# Side-chain swaps in a nanobody against a DUF1508 protein

The target is a DUF1508 domain-containing protein from an unclassified Microbacterium.

Target sequence: MNKSDFDEVVRVERLGRWLARSEPSGATANKLCLFERAGTWYTVTTDERAGVIETTRRSYSNQSEALADAVEGLRFLRDVLSPGRGLDGA

Starting nanobody, numbered sequentially along the chain: QVQLAESGGGLVQPGGSLRLSCSASGGTRSILVMGWYRQAPGKQRELVASILLAQRDSTNYADSVKGRFTISRDNVEKRVYLEMNNLKPEDTAVYYCNAEAFRGDYWGQGTQVTVSS

The two are predicted to dock like this:
Amino acid sequence: MNKSDFDEVVRVERLGRWLARSEPSGATANKLCLFERAGTWYTVTTDERAGVIETTRRSYSNQSEALADAVEGLRFLRDVLSPGRGLDGA
Amino acid sequence: QVQLAESGGGLVQPGGSLRLSCSASGGTRSILVMGWYRQAPGKQRELVASILLAQRDSTNYADSVKGRFTISRDNVEKRVYLEMNNLKPEDTAVYYCNAEAFRGDYWGQGTQVTVSS
Repeated sequence: MNKSDFDEVVRVERLGRWLARSEPSGATANKLCLFERAGTWYTVTTDERAGVIETTRRSYSNQSEALADAVEGLRFLRDVLSPGRGLDGA
Repeated sequence: QVQLAESGGGLVQPGGSLRLSCSASGGTRSILVMGWYRQAPGKQRELVASILLAQRDSTNYADSVKGRFTISRDNVEKRVYLEMNNLKPEDTAVYYCNAEAFRGDYWGQGTQVTVSS
């Protein structure tokens, strides 16, 4: 998956709410963080308290694999966190 | 709430094999990662293997178990497995199932694995 295709999927499927194009910070809650550092691509997911869920961290040797996998992660977040598809009831 | 139930521990000789199983129940839709941790007496709990459920299946392993242990999941049931091959005395520990979700971190009660001649 190239960047142009990724950007279109994010727009059309309205996945941008769940995407951070940066390393995680104390302000990134319920996001898939997608970023590059020193030629390596990463995904990592944050919880509702903006905590980093380190066991979700994955590295990729190329952008194409990172983008394809990020789309799958963004769809998961949308499906779990969108209104009407909610998490735990009492 | 997510409940985890482990099975498959026991006593085995060096070079032997065991398969651990963990079943998740309750509000399992929000689980992002499942995995296995272990704790030997006098040591800190350490990650053994994890499998990412929220994306394409992707696994991580501790260096000490790479090539010997395999984590997998059952697509039909909310269950993960740890296949442990070529077991060594240093693998002796209590093995805990773990599930990480958006709303919490859940642990099983642990199952003892003992590797001894």

All structures and effects on binding here are computed predictions, not measurements.

## L32→P + S58→A

This pair underperforms the starting design by a wide margin in silico. Binder L32 originally rests against target T56 and F76, while binder S58 hydrogen-bonds to target R58. The altered nanobody cannot be placed reliably, so no new contacts explain the loss.

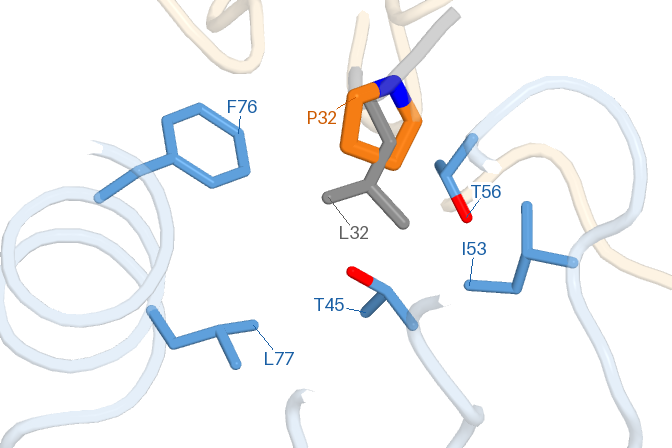
L32→P near target T56 and F76, with the old side chain gray, the new one orange and target residues blue. These views use one predicted model apiece and draw its polar contacts as dashes; a bond that most other predictions lack is treated as absent in the text.

## A54→Y + A101→S

Together these swaps are expected to enhance affinity, and the result becomes the working design. In CDR2, alanine touches only target F76, whereas tyrosine also covers G73 and hydrogen-bonds to T45. Binder position 101 stays peripheral, though neighboring F102 gains a backbone hydrogen bond to target E48. The ring plausibly fills spare room, but this design cannot separate the two swaps.

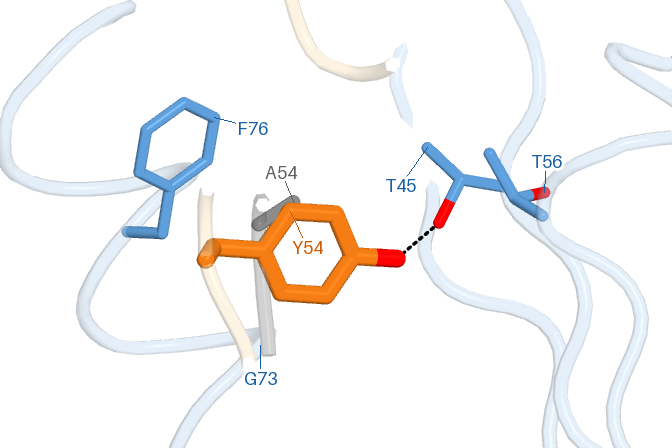
A54→Y beside target T45, G73 and F76.

## L52→I

Isoleucine outperforms leucine in silico and is carried forward. Both lie against target T56 and R58, so the contacts do not explain the gain. Branching closer to the backbone may fit this surface better.

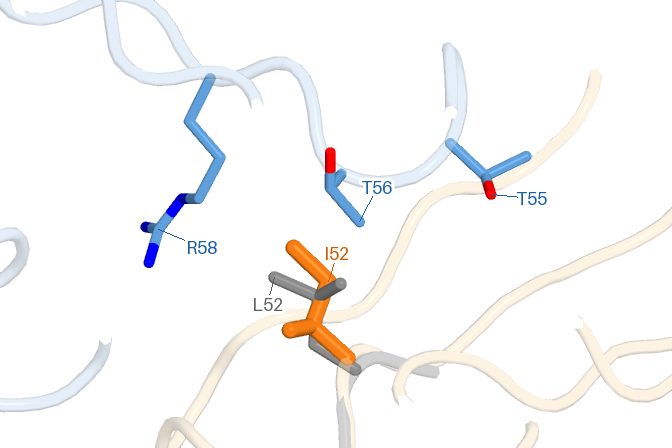
L52→I with target T55, T56 and R58.

## S58→Q

This swap is expected to reduce affinity. In the working design, serine only grazes target R58; glutamine hydrogen-bonds to both R58 and D69. However, binder Q55 loses its own bond to R58, suggesting that the polar side chains compete for a partner.

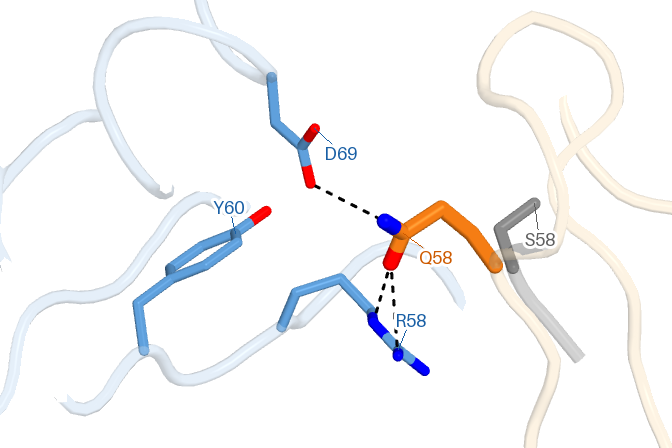
S58→Q near target R58, Y60 and D69.

## Y54→T + S58→Y

The design underperforms badly in silico. Threonine keeps contact with target F76 but gives up G73 and the hydrogen bond to T45. The new tyrosine leans on target R58, which loses its bond to binder Q55. Either swap could be responsible.

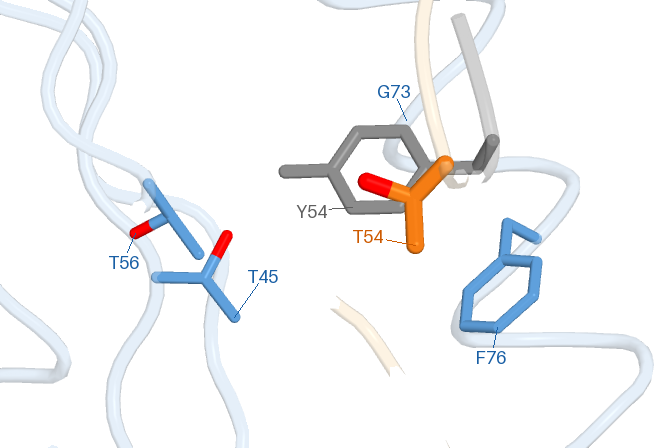
Y54→T beside target T45, G73 and F76.

## Y54→A

Restoring alanine is expected to reduce affinity. Contact with target F76 survives, but the packing against G73 and the bond to T45 disappear, and nearby hydrogen bonds rearrange. Because it comes alone, this reversal shows that tyrosine itself contributes, probably through its greater reach.

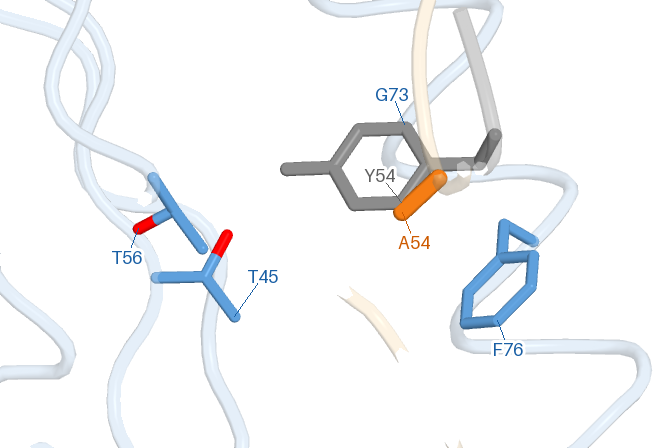
Y54→A with target T45, G73 and F76.

## L32→Y + E100→K

These swaps greatly underperform the working design in silico. Beforehand, binder L32 nestles among target T45, I53, T56 and F76, and binder E100 touches target I53 and hydrogen-bonds to T55. Afterward, no dependable arrangement emerges, leaving added bulk and charge reversal as untested explanations.

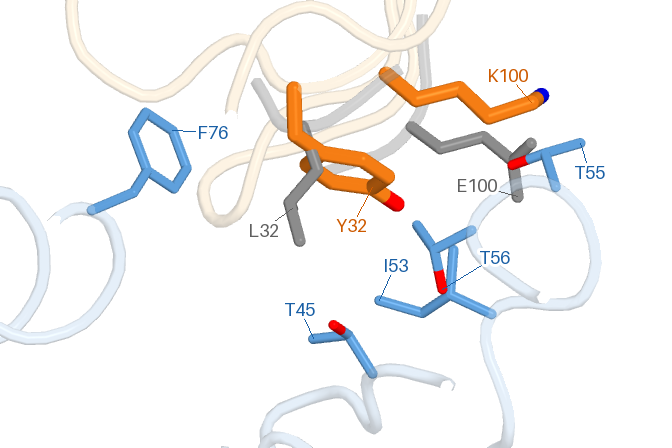
L32→Y + E100→K among target I53, T55, T56 and F76.

## F102→W

Tryptophan is expected to reduce affinity sharply. In CDR3, phenylalanine meets target T45 and a hydrophobic helical patch of F76, L77, V80 and L81. The larger ring hydrogen-bonds to target N30 but leaves F76 and V80, while binder L32 loses target T45 and I53. The extra bulk seems to disturb neighboring packing.

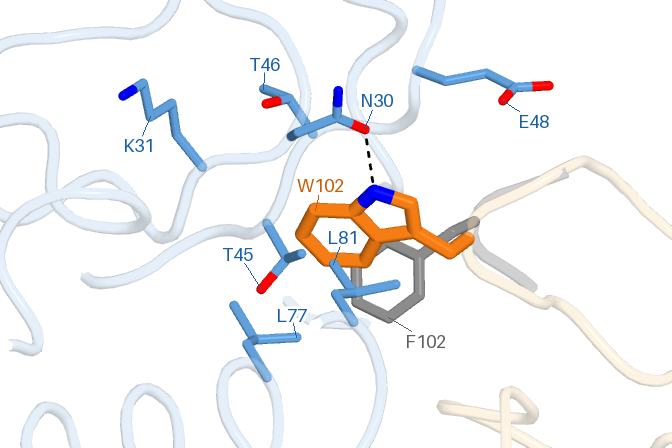
F102→W near target N30, T45, L77 and L81.

## L32→E + I52→L

In silico, this combination underperforms heavily. Glutamate hydrogen-bonds to target T45 but loses I53, and binder Y54 no longer bonds to T45. Burying a charge beside target F76 is probably costly, although the second swap also undoes an earlier gain.

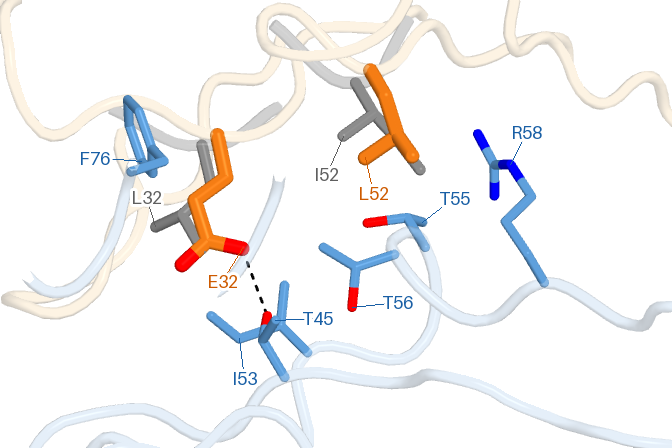
L32→E + I52→L with target T45, T56, R58 and F76.

## S30→F

Predicted affinity is essentially unchanged, so serine stays. It merely brushes target V80 and D88, whereas phenylalanine settles against V80 and L81. Added hydrophobic contact does not automatically improve a design.

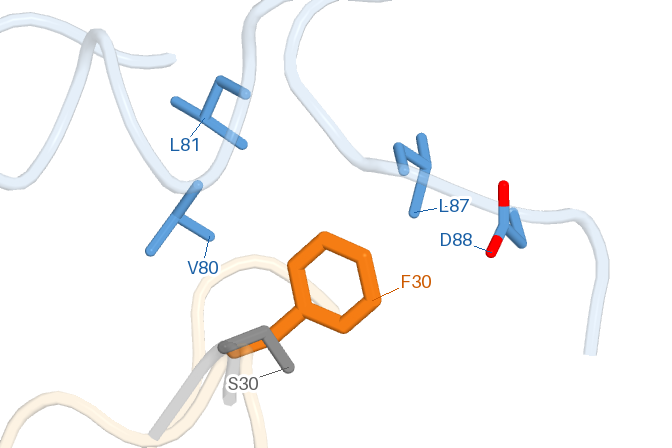
S30→F beside target V80, L81 and D88.

## G26→L + F102→V

This design performs on a par with the working design in silico and is not adopted. Binder position 26 makes no lasting contact either way. Valine gives up phenylalanine's packing but preserves the backbone bond to target E48, hinting that the ring is dispensable, unless the other swap compensates.

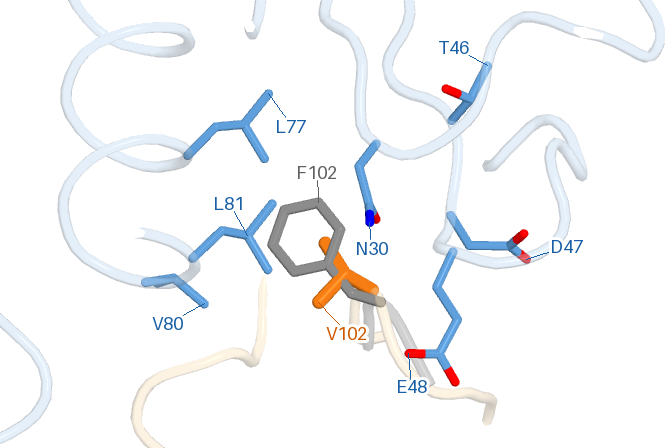
F102→V near target E48, L77 and L81.

## F102→K

Lysine is expected to reduce affinity substantially. It retains target L77, L81 and the E48 backbone bond, and adds a hydrogen bond to the T46 backbone, but loses T45, F76 and V80. Since the valine design tolerates losing more packing, a charge beside the hydrophobic patch is the likelier problem.

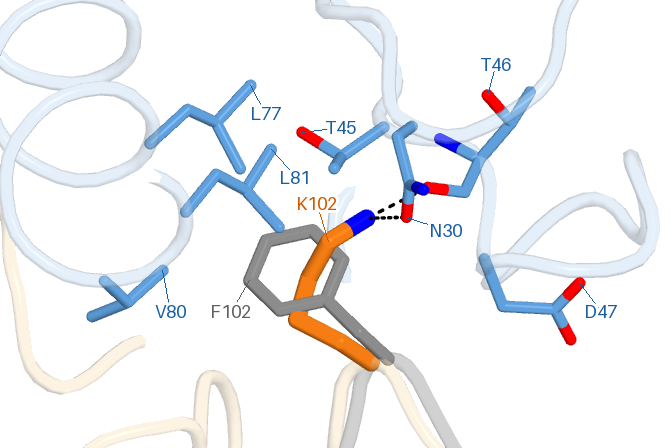
F102→K with target N30, T46, L77 and L81.

## R29→Y + L32→F

The two aromatic swaps underperform severely in silico. In the working design, binder R29 touches target D88 and binder L32 sits between target T45, I53, T56 and F76. A ring may crowd that site, but the new complex is too uncertain to tell.

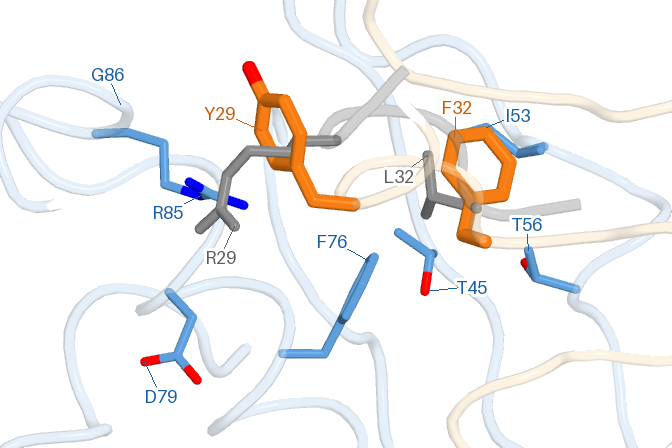
R29→Y + L32→F near target I53, F76 and D79.

## L32→T + Y54→W

This pair is expected to reduce affinity greatly. Of leucine's partners, threonine keeps only target F76. Tryptophan spreads across target E72, G73 and F76 but lacks tyrosine's bond to T45. Thinner packing at binder position 32 is a plausible cause, though neither swap is isolated.

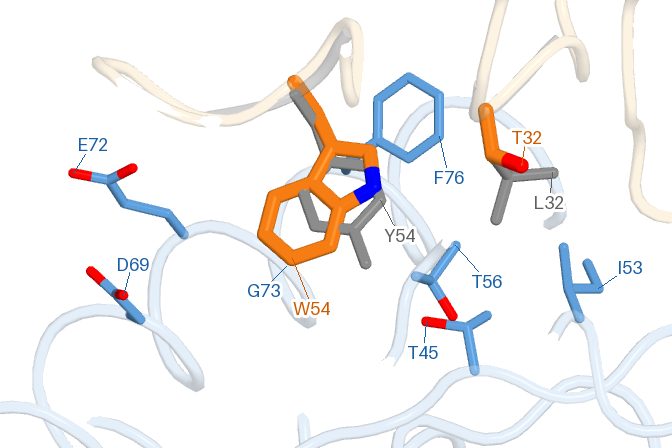
L32→T + Y54→W among target T45, E72, G73 and F76.

## V33→H

Histidine strongly underperforms valine in silico. Both touch target T55, and histidine adds a hydrogen bond to it, but binder E100 loses its bond there and binder Q55 releases the backbone of target D69. A larger, polar side chain may unsettle its neighbors.

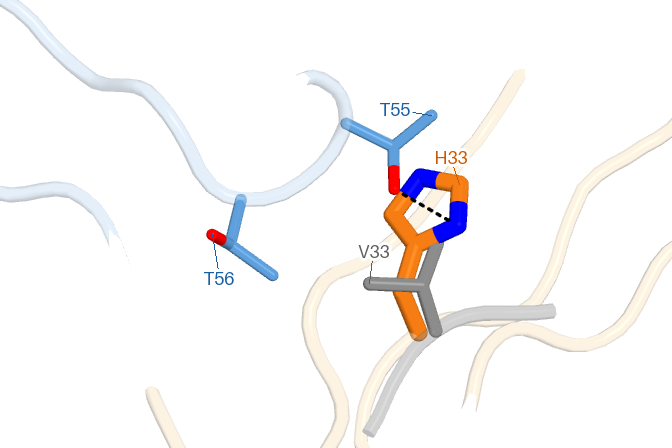
V33→H beside target T55 and T56.

## D57→N

Removing this charge leaves expected affinity about level, and aspartate is retained. It scarcely meets target R58, while asparagine bonds to that residue through the backbone. Such a bond needs no particular side chain, which may be why the swap matters little.

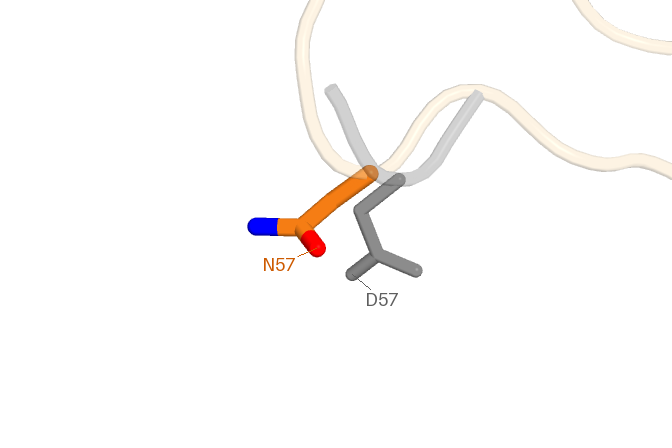
D57→N, with no target residue close enough to be drawn.

## F102→L + D105→S

This design outperforms the working design in silico and replaces it. Leucine keeps target L77, L81 and the E48 backbone bond while letting go of T45, F76 and V80. Binder V33 gains contact with target T56, and binder Y54 with target E72, although binder E100 loses its bond to target T55. A compact hydrophobic residue may let the loops settle better. Binder position 105 has no persistent contact, but removing its charge could also contribute.

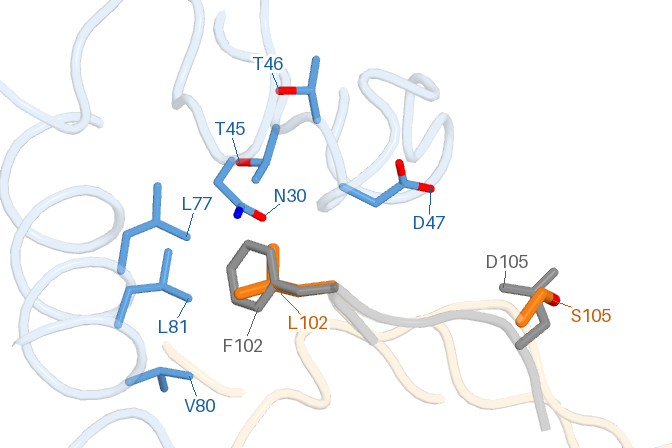
F102→L + D105→S with target T45, L77, V80 and L81.

## G27→K

No appreciable change in affinity is expected, so glycine remains. Glycine makes no stable contact, and lysine reaches only target G89, near the end of the chain, where a contact probably offers little.

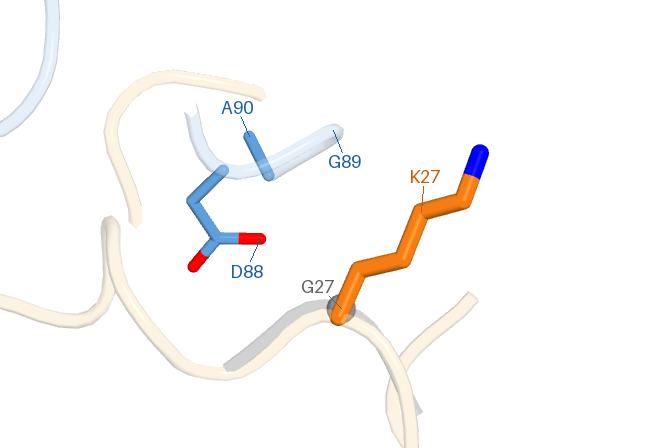
G27→K near target D88, G89 and A90.

## What the predictions favor

The best design carries L52→I + A54→Y + A101→S + F102→L + D105→S. It far outperforms the starting nanobody in silico, and its interface is predicted with confidence.

Final sequence: QVQLAESGGGLVQPGGSLRLSCSASGGTRSILVMGWYRQAPGKQRELVASIILYQRDSTNYADSVKGRFTISRDNVEKRVYLEMNNLKPEDTAVYYCNAESLRGSYWGQGTQVTVSS

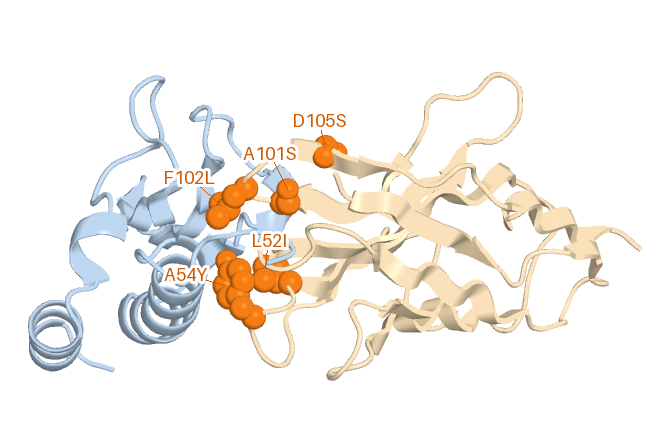
The whole final complex, with the target pale blue, the binder pale orange and side chains that differ from the start as orange spheres.

The predictions favor closely fitted hydrophobic side chains from all three binder loops. In CDR1, L32 sits among target T45, I53, T56 and F76, with compact V33 against target T55 and T56. Every design replacing L32 fares far worse, though each carries a second swap. In CDR2, isoleucine is preferred to leucine at 52, against target T56 and R58, and tyrosine suits 54, along target E72, G73 and F76. Its bond to target T45 is absent from the final model, so packing may be its more durable contribution.

In CDR3, position 102 appears to want an uncharged, hydrophobic residue of moderate size against target L77 and L81, with its backbone bonded to target E48. Polar contacts complete the modelled interface: binder Q55 and S58 hydrogen-bond to target R58, binder R29 bonds to the backbone of target D79, and binder R103 forms a salt bridge with target E48.

On the binder, the predictions argue against lysine or tryptophan at 102, histidine at 33, glutamine at 58 and a small residue at 54. They also caution against trading an existing fit for a new hydrogen bond, since several swaps gain one and still underperform.